User: The target is a WXG100 family type VII secretion target from Chloroflexota.

Target sequence: MTTLHFDMDAGYQTADQIKAFRENVHEQLRALSARVNNQFVGGEWQGQAAEAFRTEFNDWANYQLLPQLNALESLELALRTHVDNWGQTSSSFMP

Starting nanobody, numbered sequentially: QVQLVESGGGLVQAGGSLRLSCAASGLTSSLLIRGWFRQAPGKEREFVAAIEWDGSTEYADSVKGRFTISRDNSKNTQYLQMNSLKPEDTAVYYCAAGTASGYYSSYAFGYWGQGTQVTVSS

In silico complex, binder last:
Amino acid sequence: MTTLHFDMDAGYQTADQIKAFRENVHEQLRALSARVNNQFVGGEWQGQAAEAFRTEFNDWANYQLLPQLNALESLELALRTHVDNWGQTSSSFMP
Amino acid sequence: QVQLVESGGGLVQAGGSLRLSCAASGLTSSLLIRGWFRQAPGKEREFVAAIEWDGSTEYADSVKGRFTISRDNSKNTQYLQMNSLKPEDTAVYYCAAGTASGYYSSYAFGYWGQGTQVTVSS
């Protein structure tokens, strides 16, 4: 039964990698957002165009990036559910 | 559908306390910065408190030491504990959520509740 055991481990490992990727993107967004909002706009770059860029960046982060990070979380959870279901089915066949 | 719903507002005497709650749905709580803003009649909406996803907090000078923001990610809910309330704390309080770390302008919070009234009497 090595192949069945290996397949379950590979499923959970892949879900863990999806989670880690999502967390990495989030952490990099945190750093980029702090750079843009706290140092660049209103500090190193001032004026109406700088404030328009700040709005565009924050809109992108809130309305484009966040939904994708939610989608990655949903994908991770769906995969874990599939692996869980497969494990239950395999247990039923090998009492 | 992202939805933020405040509760816990009301009338309280000066020196009293209130705890506001804000339940969210449609967002992954751990990815968000959560915040509270308030708006008194005839004034601009102003920042009150924020809590980052790592638990670090920031407060407006006018509430520092009296208000405490917290979050419970398992319930997708944030809280504002308001102690030693003053009449100048009277306002509509709004919960907010966003992804823009370290920037606590209303422009950085893309998601908003409907507001809950807090009235502090003398």

All structures and binding effects here are model predictions, not experimental findings.

What happens with T99I and Y107N in the binder's CDR3?

Expert: The pair gives a predicted gain and becomes the template. I99 gives up threonine's side-chain hydrogen bonds but extends its packing from target A61 and L66 to H26 and L29, a patch that probably suits a nonpolar residue. N107 adds a backbone hydrogen bond to target N58, so either mutation could be responsible.

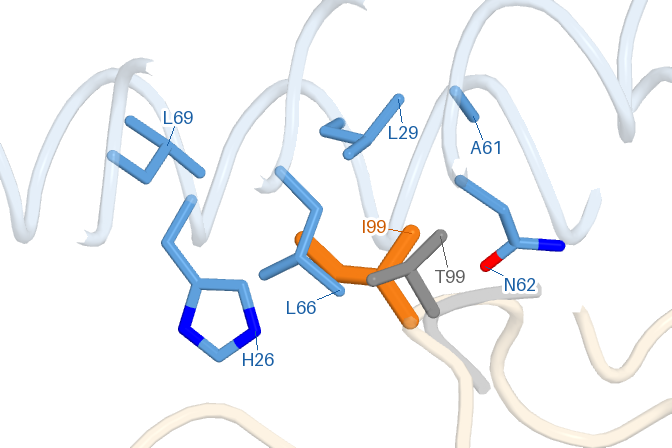
T99I beside target H26, L29, A61 and L66, with the old side chain gray, the new one orange and target residues blue. In every panel, a dashed line is a polar contact in that particular model; the text follows the consensus of the predictions, so the two can differ.

User: What about G98T, G102V and A108R?

Expert: A large predicted loss. In the template, the two glycines graze target N62 and N38, and the A108 backbone bonds to N62. The variant has no reliable pose, though larger side chains may distort CDR3.

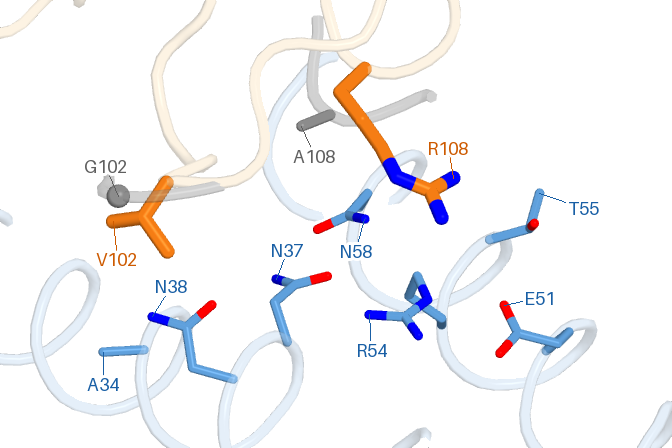
A108R and G102V near target N37, N38, R54 and N58.

User: And W53R with Y103R?

Expert: This is a predicted loss, with uncertain placement. It removes two aromatic rings: W53 against target H26 and R30, and Y103 against target N37 and R54. Repulsion from a target arginine is possible, but neither mutation is isolated.

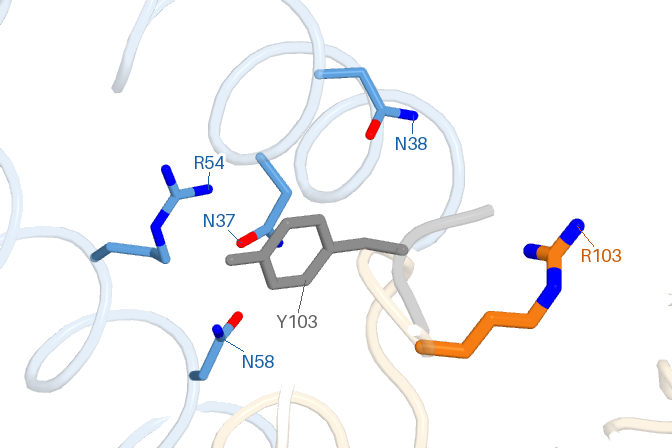
Y103R laid onto the earlier design's pose, near target N37 and R54.

User: How do L31D, A100P and S101G fare?

Expert: They bring a large predicted gain and all enter the template. In CDR1, D31 keeps leucine's packing with target H26 and L69 and adds a salt bridge to R22, despite the like charge of E73 nearby. P100 rests against target H26, L29 and R30, where alanine made little contact, and the G101 backbone bonds to target N38. Charge pairing and a better-fitting loop may both contribute.

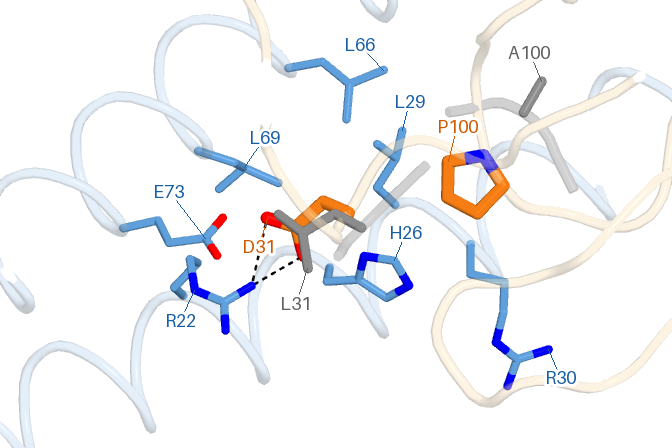
L31D and A100P with target R22, H26, L29 and R30.

User: What do I99L, P100L and Y103G do?

Expert: They cause a large predicted loss, leaving no dependable pose. Glycine removes the ring that meets target N37, N38 and R54, while the leucines reshape two neighbouring packing residues. Any of these could matter.

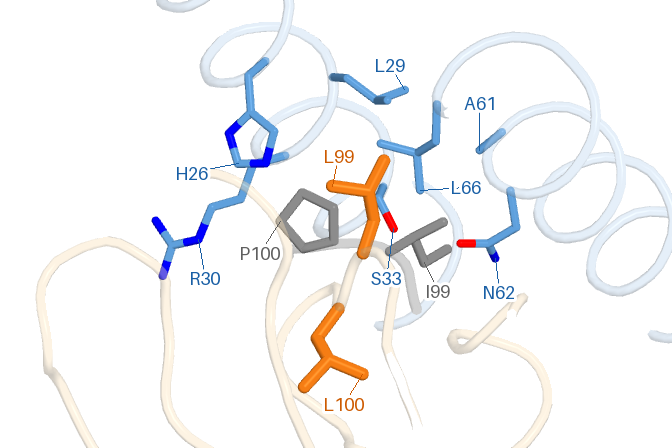
I99L and P100L near target H26, L29, A61 and L66.

User: How about L27D and N107Q?

Expert: The predicted loss is large. D27 trades packing against target N70 for a hydrogen bond. Q107 trades a backbone bond to target N58 for contacts with R54, T55 and N58. Binder D31 and Y103 also shed some packing, which the new polar contacts may not repay.

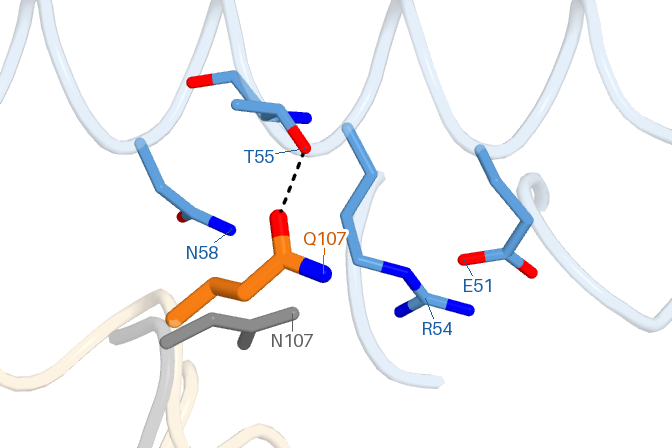
N107Q beside target R54, T55 and N58.

User: And S29V with Y103R?

Expert: Again, a large predicted loss. V29 still touches target N70 but lacks the hydroxyl that bonded to E73. R103 loses tyrosine's packing and puts a positive charge near target R54, which probably repels it.

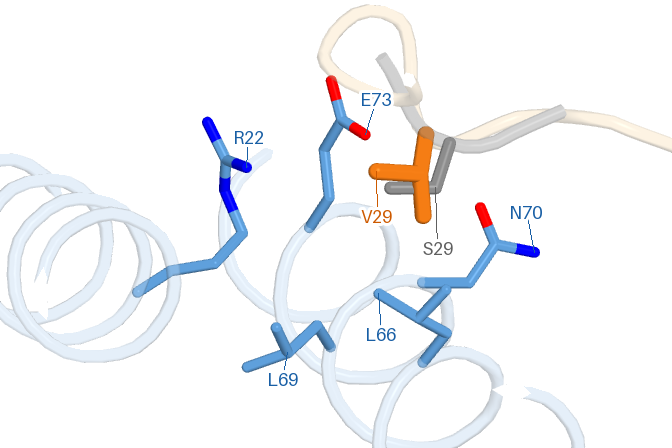
S29V beside target N70 and E73.

User: What comes of D31K and G101S?

Expert: A large predicted loss follows. K31 pairs with target E27 but abandons R22, H26 and L69. S101 keeps its backbone bond to target N38 and adds contact with S33. The charge reversal seems a likely cause, though serine may contribute.

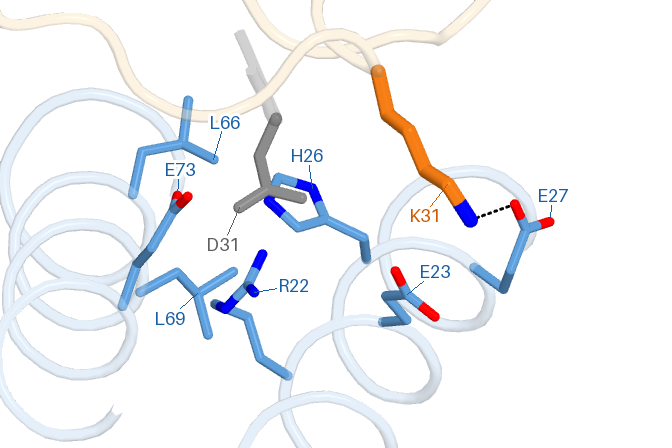
D31K near target R22, H26 and E27.

User: What about L27F with G98D?

Expert: That variant shows a large predicted loss and cannot be placed reliably. Template L27 lies against target N70, and G98 skims target N62 and L66. Added bulk or charge may fit poorly there.

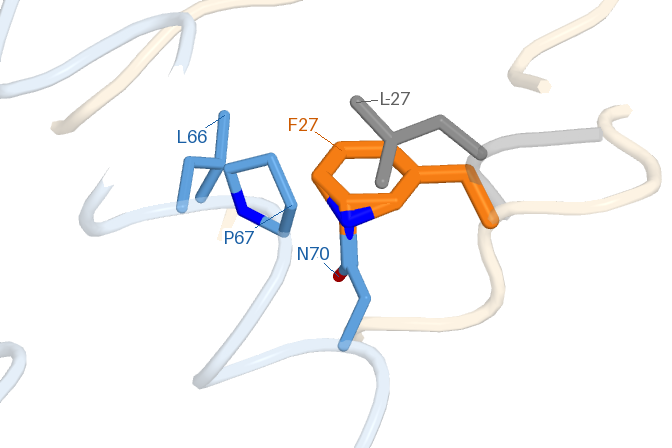
L27F near target L66, P67 and N70.

User: And G98N with P100L?

Expert: The result is a predicted loss. N98, like glycine, hardly meets the target. L100 leaves target H26 and R30 and reaches F57, N58 and A61, while binder S29 and W53 lose hydrogen bonds. Salt bridges to R30 appear elsewhere, so the contacts give no clear explanation.

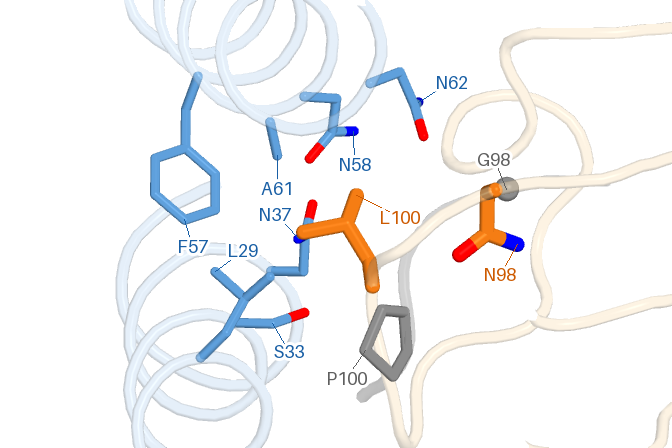
P100L and G98N with target L29, F57, N58 and N62.

User: How do F109E and Y111F compare?

Expert: They produce a large predicted loss, without a trustworthy pose. F111 lacks the hydroxyl that likely bonds Y111 to the backbone of target N62. Binder F109 scarcely contacts the target, so glutamate there may instead unsettle the loop.

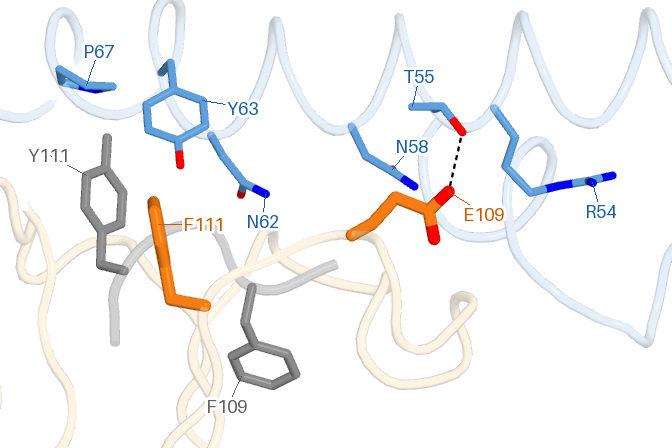
Y111F and F109E near target N58, N62 and Y63.

User: What happens with S30L and G101S?

Expert: Another large predicted loss. L30 leans on target R22, replacing serine's backbone bond to E73, and S101 again touches target S33. Binder S29 and D31 lose hydrogen bonds to target N70 and H26, suggesting that CDR1 is displaced.

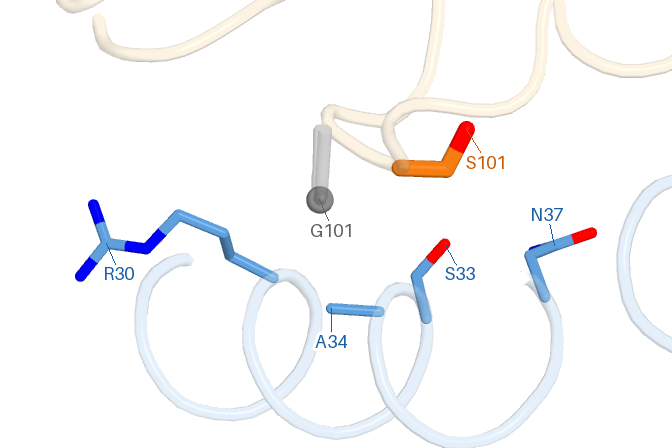
G101S beside target R30, S33 and N37.

User: And W53Q with G110K?

Expert: Together they give a predicted loss. Q53 holds no steady contact, whereas tryptophan both packed against and bonded to target H26. K110 adds packing with target N62 and Y63 but lacks glycine's backbone bonds. Looser contact around H26, which also loses its bond from binder D31, may explain it.

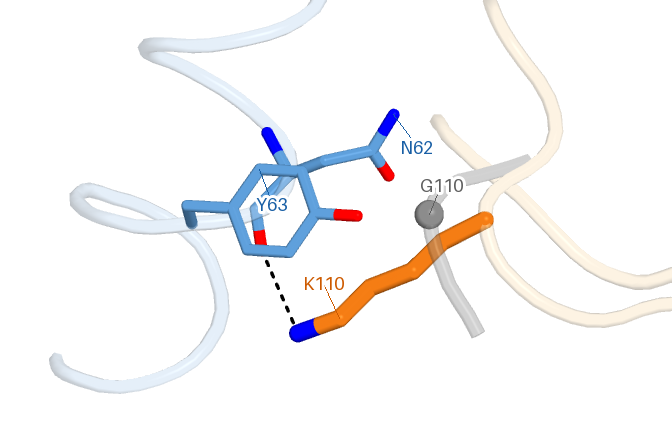
G110K beside target N62 and Y63.

User: What about W53R with P100V?

Expert: This pair yields a predicted gain and becomes the template. R53 stays against target H26 and swaps tryptophan's hydrogen bond for a salt bridge to E23. V100 touches target N58 instead of H26, L29 and R30, and binder T28 regains target E73. The salt bridge plausibly helps, and the earlier loss with W53R may owe more to Y103R, although the templates differ.

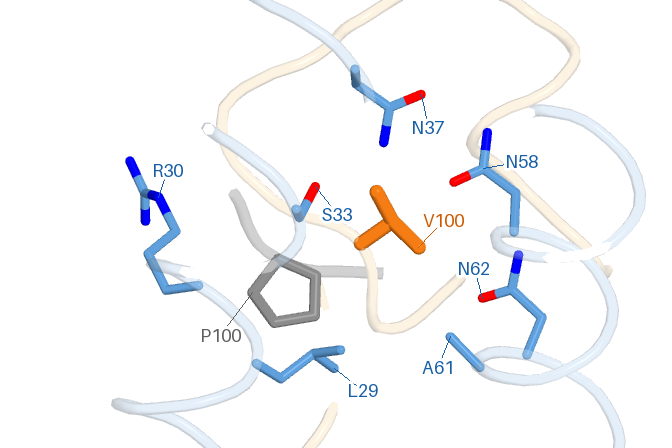
P100V near target L29, R30, S33 and N58.

User: How do L27A and V100Y fare?

Expert: They lead to a large predicted loss and an unresolved pose. Alanine shortens the side chain resting on target L66, and tyrosine may be too bulky where valine meets target N58.

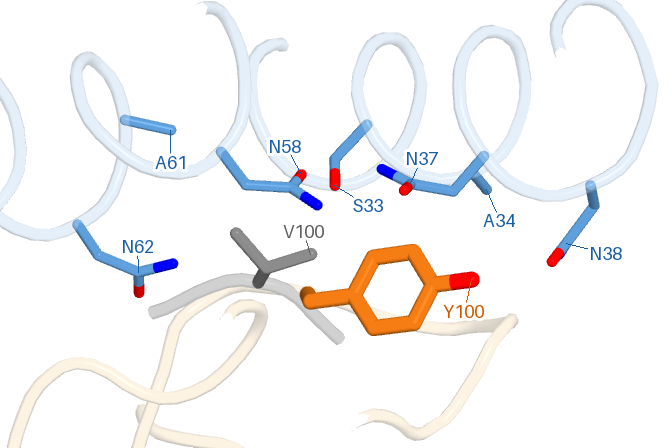
V100Y near target S33, N37 and N58.

User: And A108N with G110P?

Expert: The predicted loss is large here too, with no reliable placement. Both template residues make backbone hydrogen bonds, to target N62 and Y63 respectively. Proline lacks an amide hydrogen and restricts the backbone, which could break that arrangement.

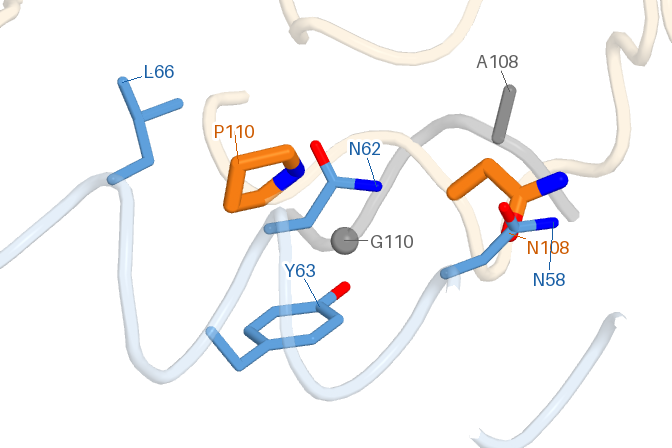
G110P and A108N beside target N62 and Y63.

User: What do Y103R and A108S do?

Expert: They give a large predicted loss. S108 preserves the backbone bond to target N62, but R103 keeps none of tyrosine's contacts with target N37 and R54. Binder G102 and N107 also lose backbone bonds. Y103R therefore looks the likelier cause.

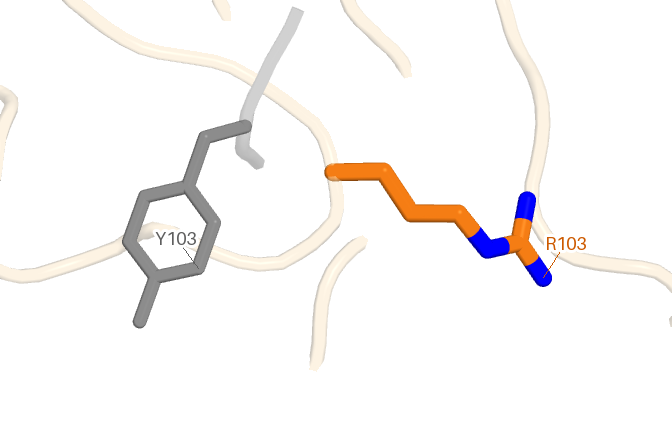
Y103R with the old binder laid onto the new pose and no target residue close enough to draw.

User: What about Y103E and A108Q?

Expert: A large predicted loss, with the pose uncertain. Glutamate could in principle pair with target R54, but charge may be no substitute for tyrosine's ring. Q108 might also disturb the backbone bond to target N62.

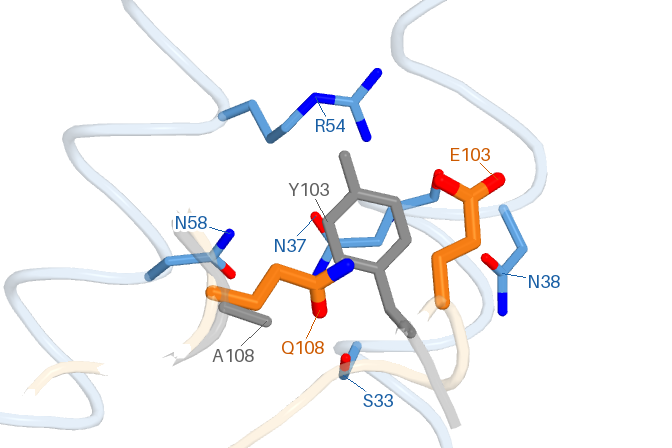
A108Q and Y103E laid onto the earlier design's pose, near target N37, R54 and N58.

User: Which design is best overall, and what does this target want?

Expert: The best carries L31D, W53R, T99I, A100V, S101G and Y107N, a large predicted gain over the start with a confidently modelled interface.

Final sequence: QVQLVESGGGLVQAGGSLRLSCAASGLTSSDLIRGWFRQAPGKEREFVAAIERDGSTEYADSVKGRFTISRDNSKNTQYLQMNSLKPEDTAVYYCAAGIVGGYYSSNAFGYWGQGTQVTVSS

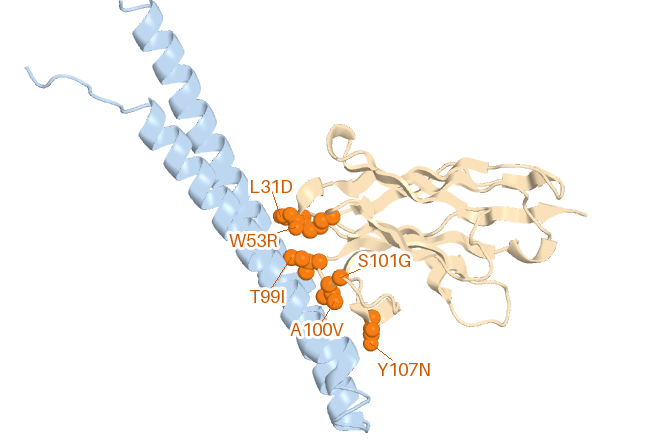
The final complex, with the target pale blue, the binder pale orange and side chains that differ from the start as orange spheres.

The predictions favor a nonpolar centre against the target's helices. Binder I99 covers target H26, L29, A61 and L66, with binder L27 and L32 also meeting L66. Complementary charges lie alongside: binder D31, E52 and R53 pair with target R22, R30 and E23 respectively.

In CDR3, they favor tyrosine at 103 against target N37 and R54, a compact valine or proline at 100, and glycine at 101. The backbones of binder G101, G102, N107, A108 and G110 bond to target S33, N38, N58, N62 and Y63, while binder Y111 rests on Y63.

They disfavor replacing binder Y103, reversing the charge at 31, putting leucine or tyrosine at 100, and substituting the glycines at 98, 101, 102 or 110. Every variant combines mutations, so these single-position preferences remain inferences.